# A minibinder at the surface of proline racemase

The starting design is a 92-residue minibinder that rests its strands, loops and one helix against a bacterial proline racemase. All structures and binding changes here come from computation, not measurement.

Target sequence: MPVKTSFTAYDCHCEGDVEKVVISGLPALPEGTAFEKMKFFRDHHDDIRLFFLREPRGGMIQCVNFIVPSEHPEAIAAYIIAEAEEYPEMSGGNTISVATTMLKTGMVPITGPVTRFKLEAPAGLIEIECDTSDGKVGPVRFINQPAFAYCLNRSIELPGFGEVIVDVGYGGMTYVIVSAQQFGFDLHASEGRRLSDLGQEIKAAAAAQIPVSHPMNPELPGITQTMFVNPIKRSDAGMESKNAVIVSPGRVDRCPCGTGTSARLAVMYAKGEIEEGERFTHKSLIDSIFTAEIIATTQVGRNSAIISAVSGRAWVTAKCSYILEEDDPYPTGYRITDTWPEMKLGLVSV

Starting binder: MTIEELIEKLKELVEELGEKYTDRFELVYSDEKGIFKLWAQVTEEDDEDEEKEYKSFLFAATLEGMDEEERIEILEKALERLEEFIEELEEE

Modelled complex:
């Protein structure tokens, strides 16, 4: 059959979050940082993101990672992270899936009971530490970029609800963090549609009413994510809490969200609710788990910031050759609003 | 084989790929940085056509803290995997 292009990829999930890892078929990219490569890819090859993440090959809930060379002297590879509507600079679930795939496929050899290496994300160098006891690939631990709180206990006006109290934090992405109890949510999987719809409204209201700008990189977008949270539960085993993260155009994260966990830790730290070295277990709507802790403190501009380590597991679910036949009329896929709530919700206000 | 002999063998195979497939390659062994990377991208040659990645090979490791014997084992595995990759290309 006549084939226009093909890609080799591994399908994975990290604690339920669905992620593809593309290892071949990619165009050559100019030399540069992973961030510069991501911008070039976004500007010149966005059709590849659409190919993987729209129907028939993908959907709103999926992410894809493109493995590319790194010019960073300490990184073994770079990766470009893509989602339904954006290219995140960092994603914990995607990082865990990329690292796990590289180890399980032998791109990175297992070297002992712990295997360590570095990857270059658009956000910068990411240190990977994987439990490889008995030659088996276990949890992946990564050290995230500095995280901090933009504001705490801020009031916003939400149409149809009135005053809502939120926190805003940065953990690689910027989150408006809000108590699930304010809306009567239990954070149960059956609430997914309601969480998605309301989370998008909260994001829009927070973005309009709380302008934020990263002090070291003004090109970063402001508030783009909503995290609903349950109260913190303390026990002899440490602290735990449940969350639901809503990502544009309406995805409910299946994993506990890595950058979201870091943003929440920064907010908790600023509130005096957690200290360096305390174990935190973050749970998703499907009861999947990330574990995390604050390992150091630093500054981002004038903001007190934390360095977090986040740990989780991923599994390879398929090895695929993704094919575009030469005469396929949908080379960049398609969307219908029964599965893409953005169009149903009228997020484009024109 | 010694580390030097393994690196030389890997260079020979990378040159073979370059002669036959006109490819992009990176082979880095740095004792100072404690890193080994072998990356190869086999593409269709055409100066006037858009280049497309045909297949990619990546084998990389952090060598920090490894003794000579451990590093030899890593490089031997890299050689084995690169030979397998070349065989797969020739079978198409």
């Amino acid at each position: 059959m006549p084939v226009k292009t093909s890609f080799t990829a591994y399908d994975c999930h990290c604690e339920g979050d669905v992620e593809k890892v593309v290892i071949s078929g990619l165009p050559a990219l100019p030399e540069g940082t992973a961030f510069e490569k991501m911008k070039f890819f976004r500007d010149h090859h966005d059709d590849i993101r659409l190919f993987f993440l729209r129907e028939p090959r993908g959907g709103m809930i999926q992410c894809v990672n493109f493995i590319v060379p790194s010019e960073h002297p300490e990184a073994i590879a770079a990766y470009i992270i893509a989602e339904a509507e954006e290219y995140p600079e960092m994603s914990g679930g995607n990082t865990i899936s990329v690292a796990t795939t590289m180890l399980k496929t032998g791109m990175v050899p297992i070297t002992g009971p712990v295997t360590r290496f570095k990857l270059e994300a658009p956000a910068g160098l990411i240190e990977i530490e994987c439990d490889t006891s008995d030659g088996k690939v276990g949890p992946v631990r990564f050290i995230n970029q500095p995280a901090f709180a933009y504001c705490l206990n801020r009031s916003i006006e939400l149409p149809g609800f009135g005053e809502v109290i939120v926190d805003v934090g940065y953990g690689g992405m910027t989150y408006v963090i809000v108590s699930a109890q304010q809306f009567g949510f239990d954070l149960h999987a059956s609430e997914g549609r309601r969480l998605s719809d309301l989370g998008q409204e909260i994001k829009a209201a927070a973005a309009a009413q709380i302008p934020v700008s990263h002090p070291m990189n003004p090109e970063l977008p402001g508030i783009t994510q909503t995290m609903f949270v349950n109260p913190i539960k303390r026990s002899d085993a440490g602290m735990e809490s449940k969350n639901a993260v809503i990502v544009s155009p309406g995805r409910v994260d299946r994993c506990p969200c890595g950058t979201g966990t870091s943003a929440r830790l920064a907010v908790m730290y600023a509130k005096g609710e957690i200290e360096e070295g305390e174990r935190f277990t973050h749970k998703s709507l499907i009861d999947s788990i990330f574990t995390a802790e604050i390992i150091a403190t630093t500054q981002v501009g004038r903001n007190s910031a934390i360095i977090s380590a986040v740990s989780g597991r991923a599994w390879v679910t398929a090895k695929c050759s993704y094919i575009l036949e030469e005469d396929d009329p949908y080379p960049t896929g398609y969307r219908i609003t029964d599965t893409w709530p953005e169009m149903k919700l009228g997020l484009v206000s024109v | 084989m010694t580390i030097e002999e393994l690196i030389e063998k890997l260079k020979e195979l990378v040159e073979e790929l370059g002669e036959k497939y006109t490819d992009r390659f990176e082979l880095v062994y740095s004792d100072e940085k404690g890193i080994f990377k072998l990356w190869a991208q086999v593409t269709e040659e055409d100066d006037e056509d858009e280049e497309k990645e045909y297949k990619s090979f990546l084998f990389a490791a952090t060598l920090e803290g490894m003794d000579e014997e451990e590093r030899i084992e890593i490089l031997e595995k890299a050689l084995e995997r690169l030979e397998e990759f070349i065989e797969e290309l020739e079978e198409e």

Binder strand 3 runs past target Met107 and Pro109, with Ala60 pairing backbone to backbone with the methionine. On strand 2, Lys37 hydrogen-bonds to the backbone of target Ser70 and Ala75. Glu53 in a loop and Arg81 on helix 2 bond to other stretches of target backbone.

Residues belong to the binder unless marked as the target's. Each candidate is built from and compared with the reference, the best design so far.

## The loops and their neighbours

Q: Weaker or stronger: the binder with p.Glu53Val and p.Ile74Tyr?

A: Much weaker, by prediction. Glu53 bonds to the backbone of target Gly25 and Leu26, which valine's side chain cannot do, and tyrosine adds bulk where Ile74 meets target Pro109. The candidate cannot be placed reliably, so the cause is uncertain.

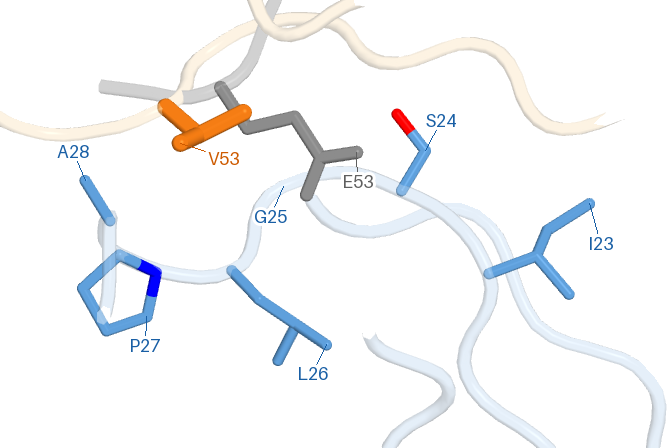
p.Glu53Val near target Gly25 and Leu26, with the old side chain gray, the new one orange and target residues blue. These views use one predicted model apiece and draw its polar contacts as dashes; a bond that most other predictions lack is treated as absent in the text.

Q: Is the effect of p.Lys33Asn and p.Glu53Gln on predicted affinity enhancing, neutral or detrimental?

A: Enhancing, and this becomes the reference. Asn33 rests on target Pro73, whereas lysine has no steady partner. Gln53 keeps the bond to target Gly25, trades target Leu26 for Ser6 and adds packing on target Thr5. Trp39 and Tyr54 also gain contacts. Broader contact may help, but neither mutation is isolated.

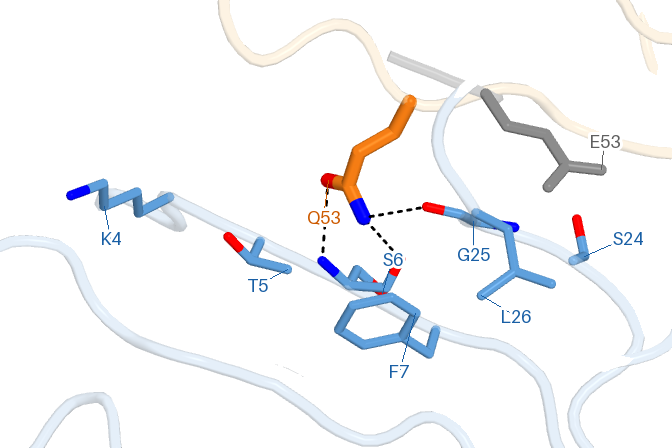
p.Glu53Gln beside target Thr5, Ser6 and Gly25.

Q: Should I worry that p.Gln53Val, p.Ala60Val, p.Thr62Val and p.Ile74Ala might wreck binding?

A: Yes, binding is predicted to worsen greatly. The mutations remove polar side chains that bond to target Ser6, Gly25 and Arg116, shorten the side chain facing target Pro109 and add a branch beside target Ile76. Crowding there is plausible, though no dependable complex emerges.

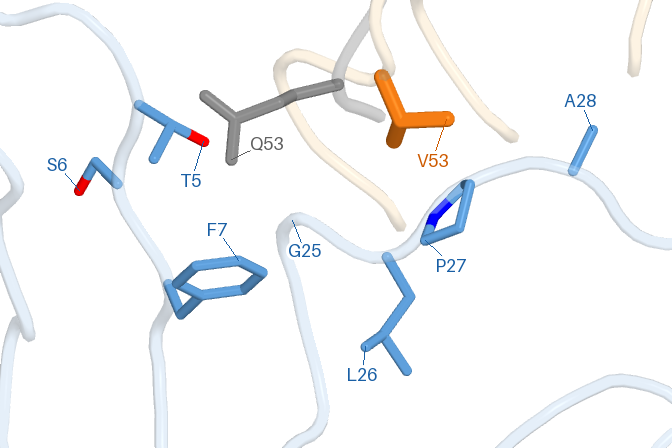
p.Gln53Val among target Thr5, Ser6 and Gly25.

Q: Weaker or stronger with p.Ile35Leu, p.Gln53Asn, p.Leu58Ile and p.Arg81Trp?

A: Weaker, as modelled. The shorter Asn53 only grazes target Gly25, and Trp81 lacks arginine's bonds to target Thr105 and Gly106. Leu35 keeps target Ile76 but leaves its neighbours, while Ile58 still meets target Met107. Several losses may add up.

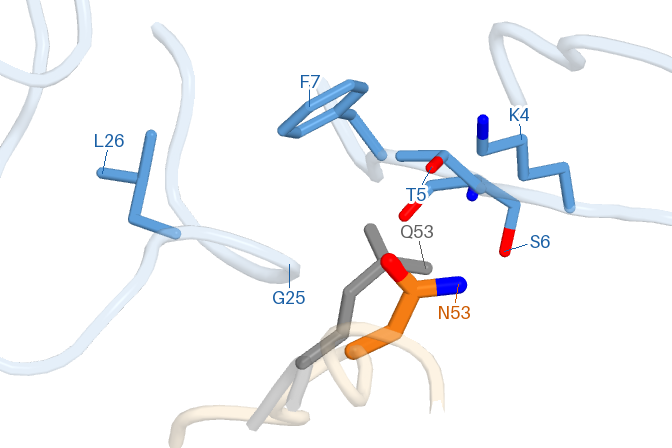
p.Gln53Asn near target Ser6 and Gly25.

## The strands and flanking helix

Q: Classify p.Thr22Pro, p.Glu26Ser, p.Thr62Val and p.Glu73Lys together: enhancing, neutral or detrimental?

A: Neutral for predicted affinity. Positions 22 and 73 have no steady target contact before or after, and Ser26 gives up only glancing ones. Val62 exchanges threonine's bond to the backbone of target Arg116 for nonpolar contact with target Phe117, perhaps an even trade.

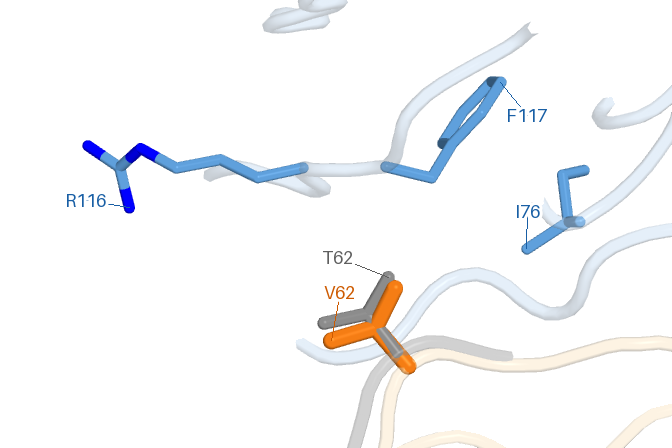
p.Thr62Val beside target Arg116 and Phe117.

Q: Could p.Arg24Lys, p.Phe59Gln, p.Met66Val and p.Arg81Glu spoil binding?

A: Yes, it is expected to weaken. Gln59 replaces ring packing on target Pro109 with a bond to target Gly106. Glu81, unable to donate arginine's hydrogen bonds, loses steady contact. These seem likelier causes than Lys24 and Val66, which keep their partners.

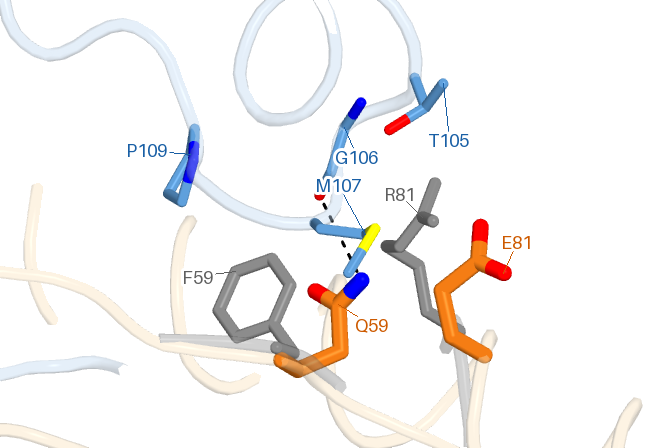
p.Phe59Gln and p.Arg81Glu near target Thr105, Gly106 and Pro109.

Q: Weaker or stronger: the binder with p.Arg24Asp, p.Ile35Val, p.Trp39Tyr and p.Gln53Glu?

A: Neither, by prediction. Asp24 only brushes target Ala28, Val35 and Tyr39 cover less target surface, and Glu53 loses glutamine's contacts. New bonds from Lys37 to target His72 and from Gln41 to target Leu26 may compensate.

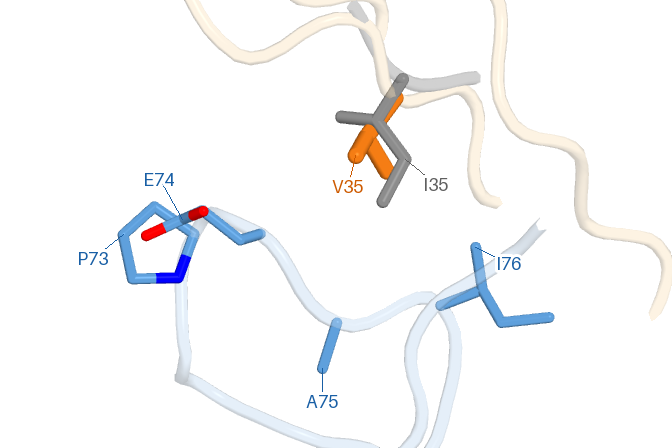
p.Ile35Val beside target Glu74, Ala75 and Ile76.

Q: Are p.Tyr54Gln, p.Phe59Leu, p.Ala60Leu and p.Ala61Leu jointly enhancing, neutral or detrimental?

A: Strongly detrimental to computed affinity. The binder shifts, and Gln54 lacks tyrosine's packing on target Pro27 and Ala28 and its backbone pairing with target Gly25 and Leu26. The leucines keep the old partners, but extra bulk at 60 and 61 could contribute to the shift.

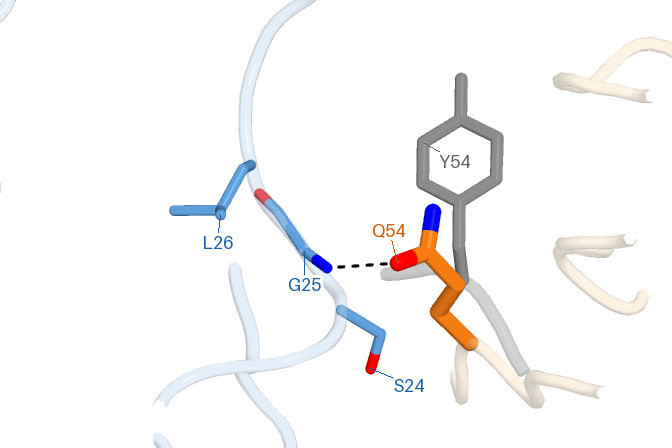
p.Tyr54Gln near target Ser24 and Gly25, with the old binder laid onto the new pose.

Q: Should I be concerned for binding with p.Gln41Glu and p.Gln53Val?

A: No, predicted binding stays about level. Glu41 loses contact with target Pro69. Val53 leaves glutamine's partners to pack and pair backbones with target Ala28, while Tyr54 loses backbone bonds. This loop seems able to settle in more than one way.

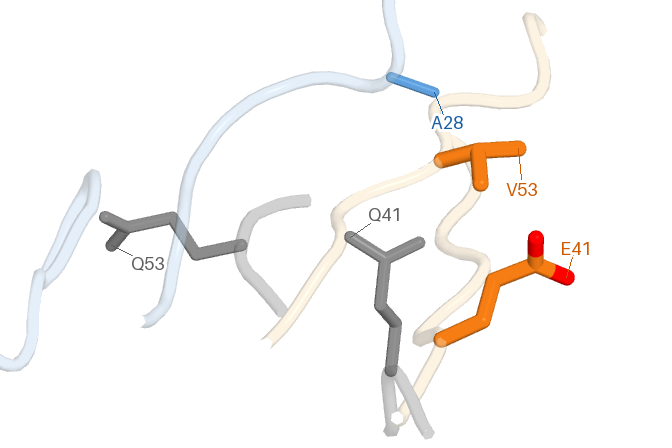
p.Gln53Val and p.Gln41Glu with target Ala28, the old binder overlaid on the new pose.

## Along strand 3

Q: Weaker or stronger with p.Ser56Thr, p.Leu58Phe, p.Ile74Ser and p.Arg81Ala?

A: Neither, as modelled. Phe58 reaches beyond target Met107 to target Ile76 and Ala77, and Thr56 adds packing on target Ser24. That may offset the loss of Arg81's bonds and the fainter touch of Ser74 on target Pro109.

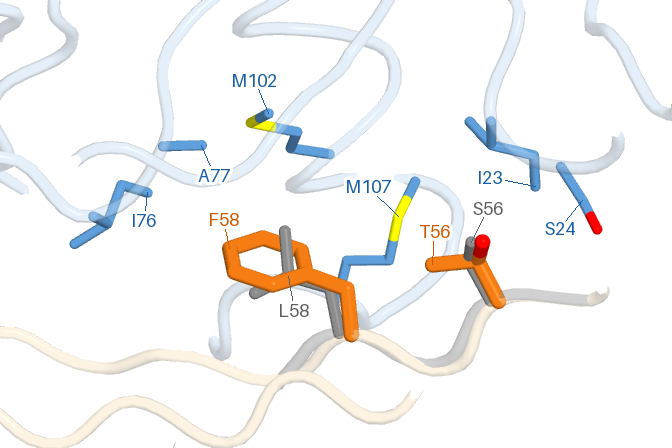
p.Leu58Phe and p.Ser56Thr with target Ser24, Ile76, Ala77 and Met107.

Q: Classify p.Asn33Leu, p.Leu58Arg, p.Ala60Tyr and p.Ala61Leu: enhancing, neutral or detrimental?

A: Severely detrimental, by prediction. In the reference, Leu58 lies against target Met107 and Ala60 against target Ile76. A charge and a large ring probably suit this nonpolar patch poorly, but the candidate's placement is too uncertain to confirm it.

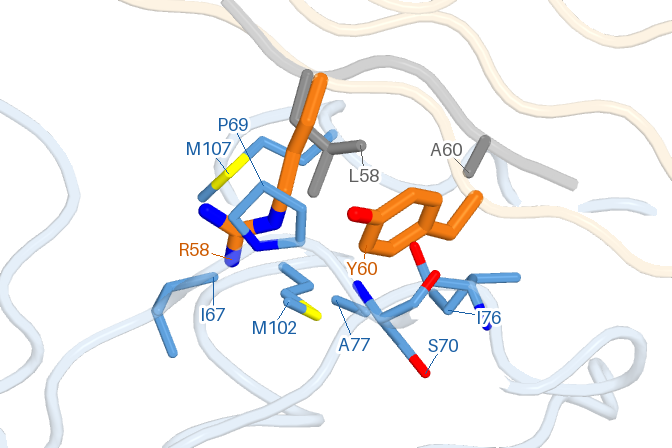
p.Leu58Arg and p.Ala60Tyr near target Ile76 and Met107, with the candidate laid onto the reference's pose.

Q: I'm worried that p.Trp39Leu, p.Ser56Met, p.Ala60Met and p.Ile74Tyr might wreck binding. Should I be?

A: Yes, a large loss is predicted. Leucine removes the broad ring covering target Ile67, Val68 and Pro69, while the other positions grow. No trustworthy arrangement emerges, but a larger residue 60 again accompanies a steep decline, suggesting limited room.

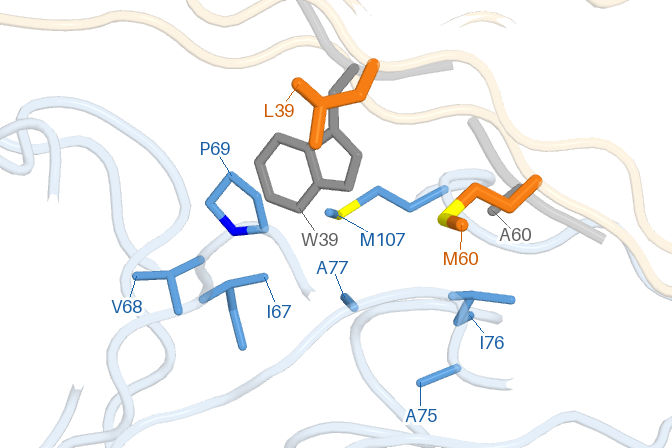
p.Ala60Met and p.Trp39Leu among target Pro69, Ile76 and Met107.

Q: Weaker or stronger: the binder with p.Phe25Tyr, p.Gln53Glu, p.Lys55Pro and p.Ser56Thr?

A: Neither, in the prediction. Thr56 adds hydrogen bonds to target Ile23 and Ser24, possibly balancing contacts lost at Glu53 and Tyr54. Position 25 still has no steady partner, and position 55 still just skims target Ser24.

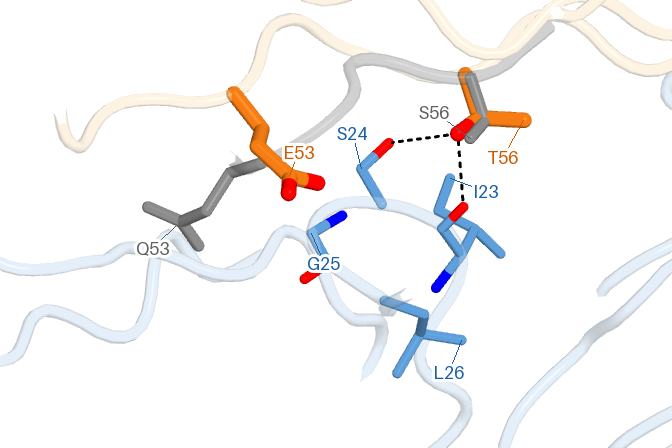
p.Gln53Glu and p.Ser56Thr near target Ile23 and Ser24, the old binder overlaid on the new pose.

## Strand 2 and its surroundings

Q: Is the combination of p.Ile35Val, p.Ala60Gly, p.Thr62Ser and p.Lys77Gln enhancing, neutral or detrimental?

A: Enhancing for predicted affinity, and it becomes the reference. Val35 and Gly60 stop packing against target Ile76, but glycine keeps the backbone pairing with target Met107. Ser62 loses the bond to target Arg116, Gln77 remains marginal, and Lys37 gains a bond to target His72. Smaller side chains may let the strands seat more comfortably, though no single mutation earns the credit.

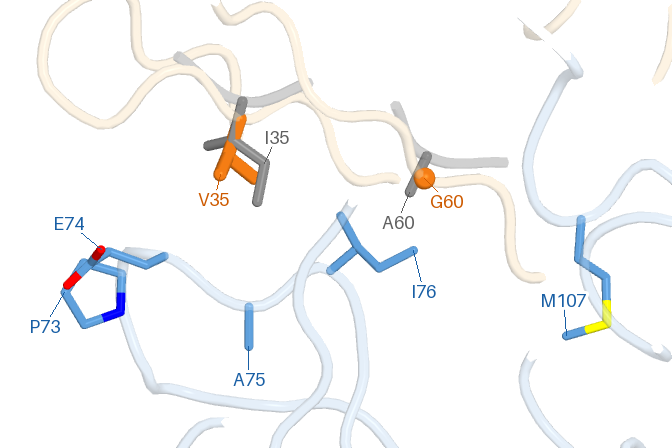
p.Ile35Val and p.Ala60Gly beside target Glu74, Ile76 and Met107.

Q: Is there reason to worry about p.Glu26Trp, p.Gln53Lys, p.Ser56Asn and p.Arg81Glu?

A: Yes, binding is predicted to worsen. Trp26 replaces a like-charge approach to target Glu71 with packing, and Asn56 keeps serine's contacts. However, Lys53 moves from target Lys4 and Thr5 to target Val3, and Glu81 loses the bonds to target Thr105 and Gly106, which may outweigh the gain.

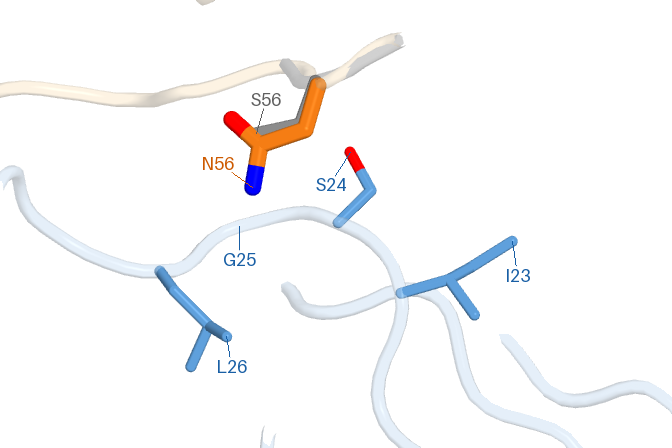
p.Ser56Asn near target Ile23 and Ser24.

Q: Weaker or stronger with p.Gln41Asn and p.Glu51His?

A: Much weaker, as computed. Gln41 bonds to the backbone of target Leu26 and rests on target Ala28, a reach asparagine apparently lacks. His51 gives up glutamate's contact with the positively charged target Lys4. Contacts also rearrange elsewhere, and since an earlier reference tolerates replacing Gln41, blame remains unsettled.

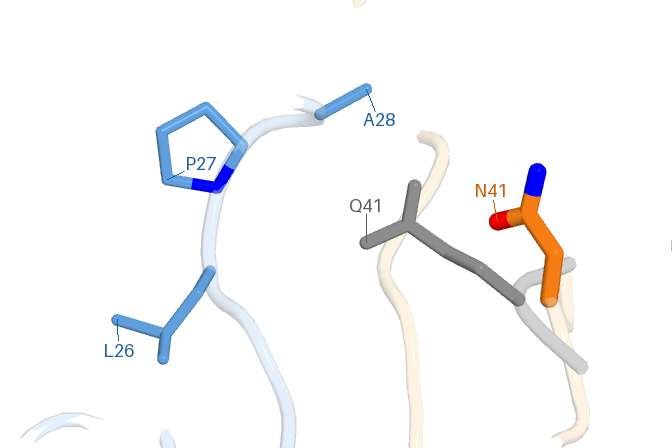
p.Gln41Asn beside target Leu26, Pro27 and Ala28.

## The whole interface

The best design carries p.Lys33Asn, p.Ile35Val, p.Glu53Gln, p.Ala60Gly, p.Thr62Ser and p.Lys77Gln. It is predicted to bind far better than the start, with a confidently modelled interface.

Final binder: MTIEELIEKLKELVEELGEKYTDRFELVYSDENGVFKLWAQVTEEDDEDEEKQYKSFLFGASLEGMDEEERIEILEQALERLEEFIEELEEE

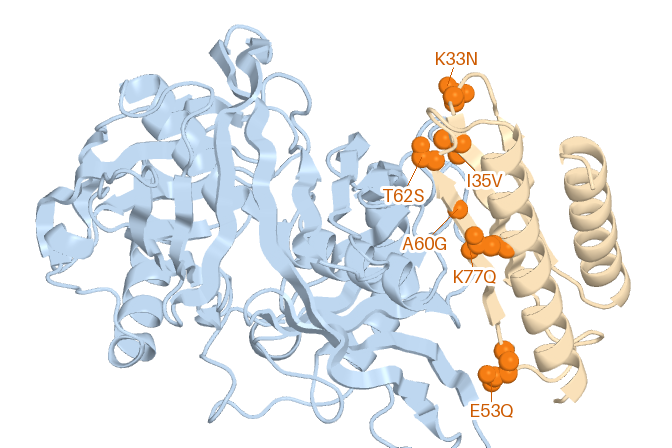
The final complex, with the target pale blue, the binder pale orange and side chains that differ from the start as orange spheres.

The predictions favor a strand paired with target Met107, with glycine or alanine at binder position 60. Every candidate with something larger there fares far worse, although each carries other mutations too. Nearby they favor nonpolar side chains: leucine or phenylalanine at 58, and Phe59, Ala61 and Ile74 around target Pro109.

Around this core, the favored design offers hydrogen-bond donors to the target's backbone through Lys37, Gln41 and Arg81, sets the rings of Trp39 and Tyr54 against target Pro69 and Pro27, and keeps Glu51 by target Lys4. Position 53 tolerates several side chains, and Arg81 can give way to alanine in a candidate with added packing elsewhere. Besides bulk at 60, the predictions more tentatively discourage arginine at 58, leucine at 61, tyrosine at 74, glutamate at 81, and asparagine at 41 together with histidine at 51.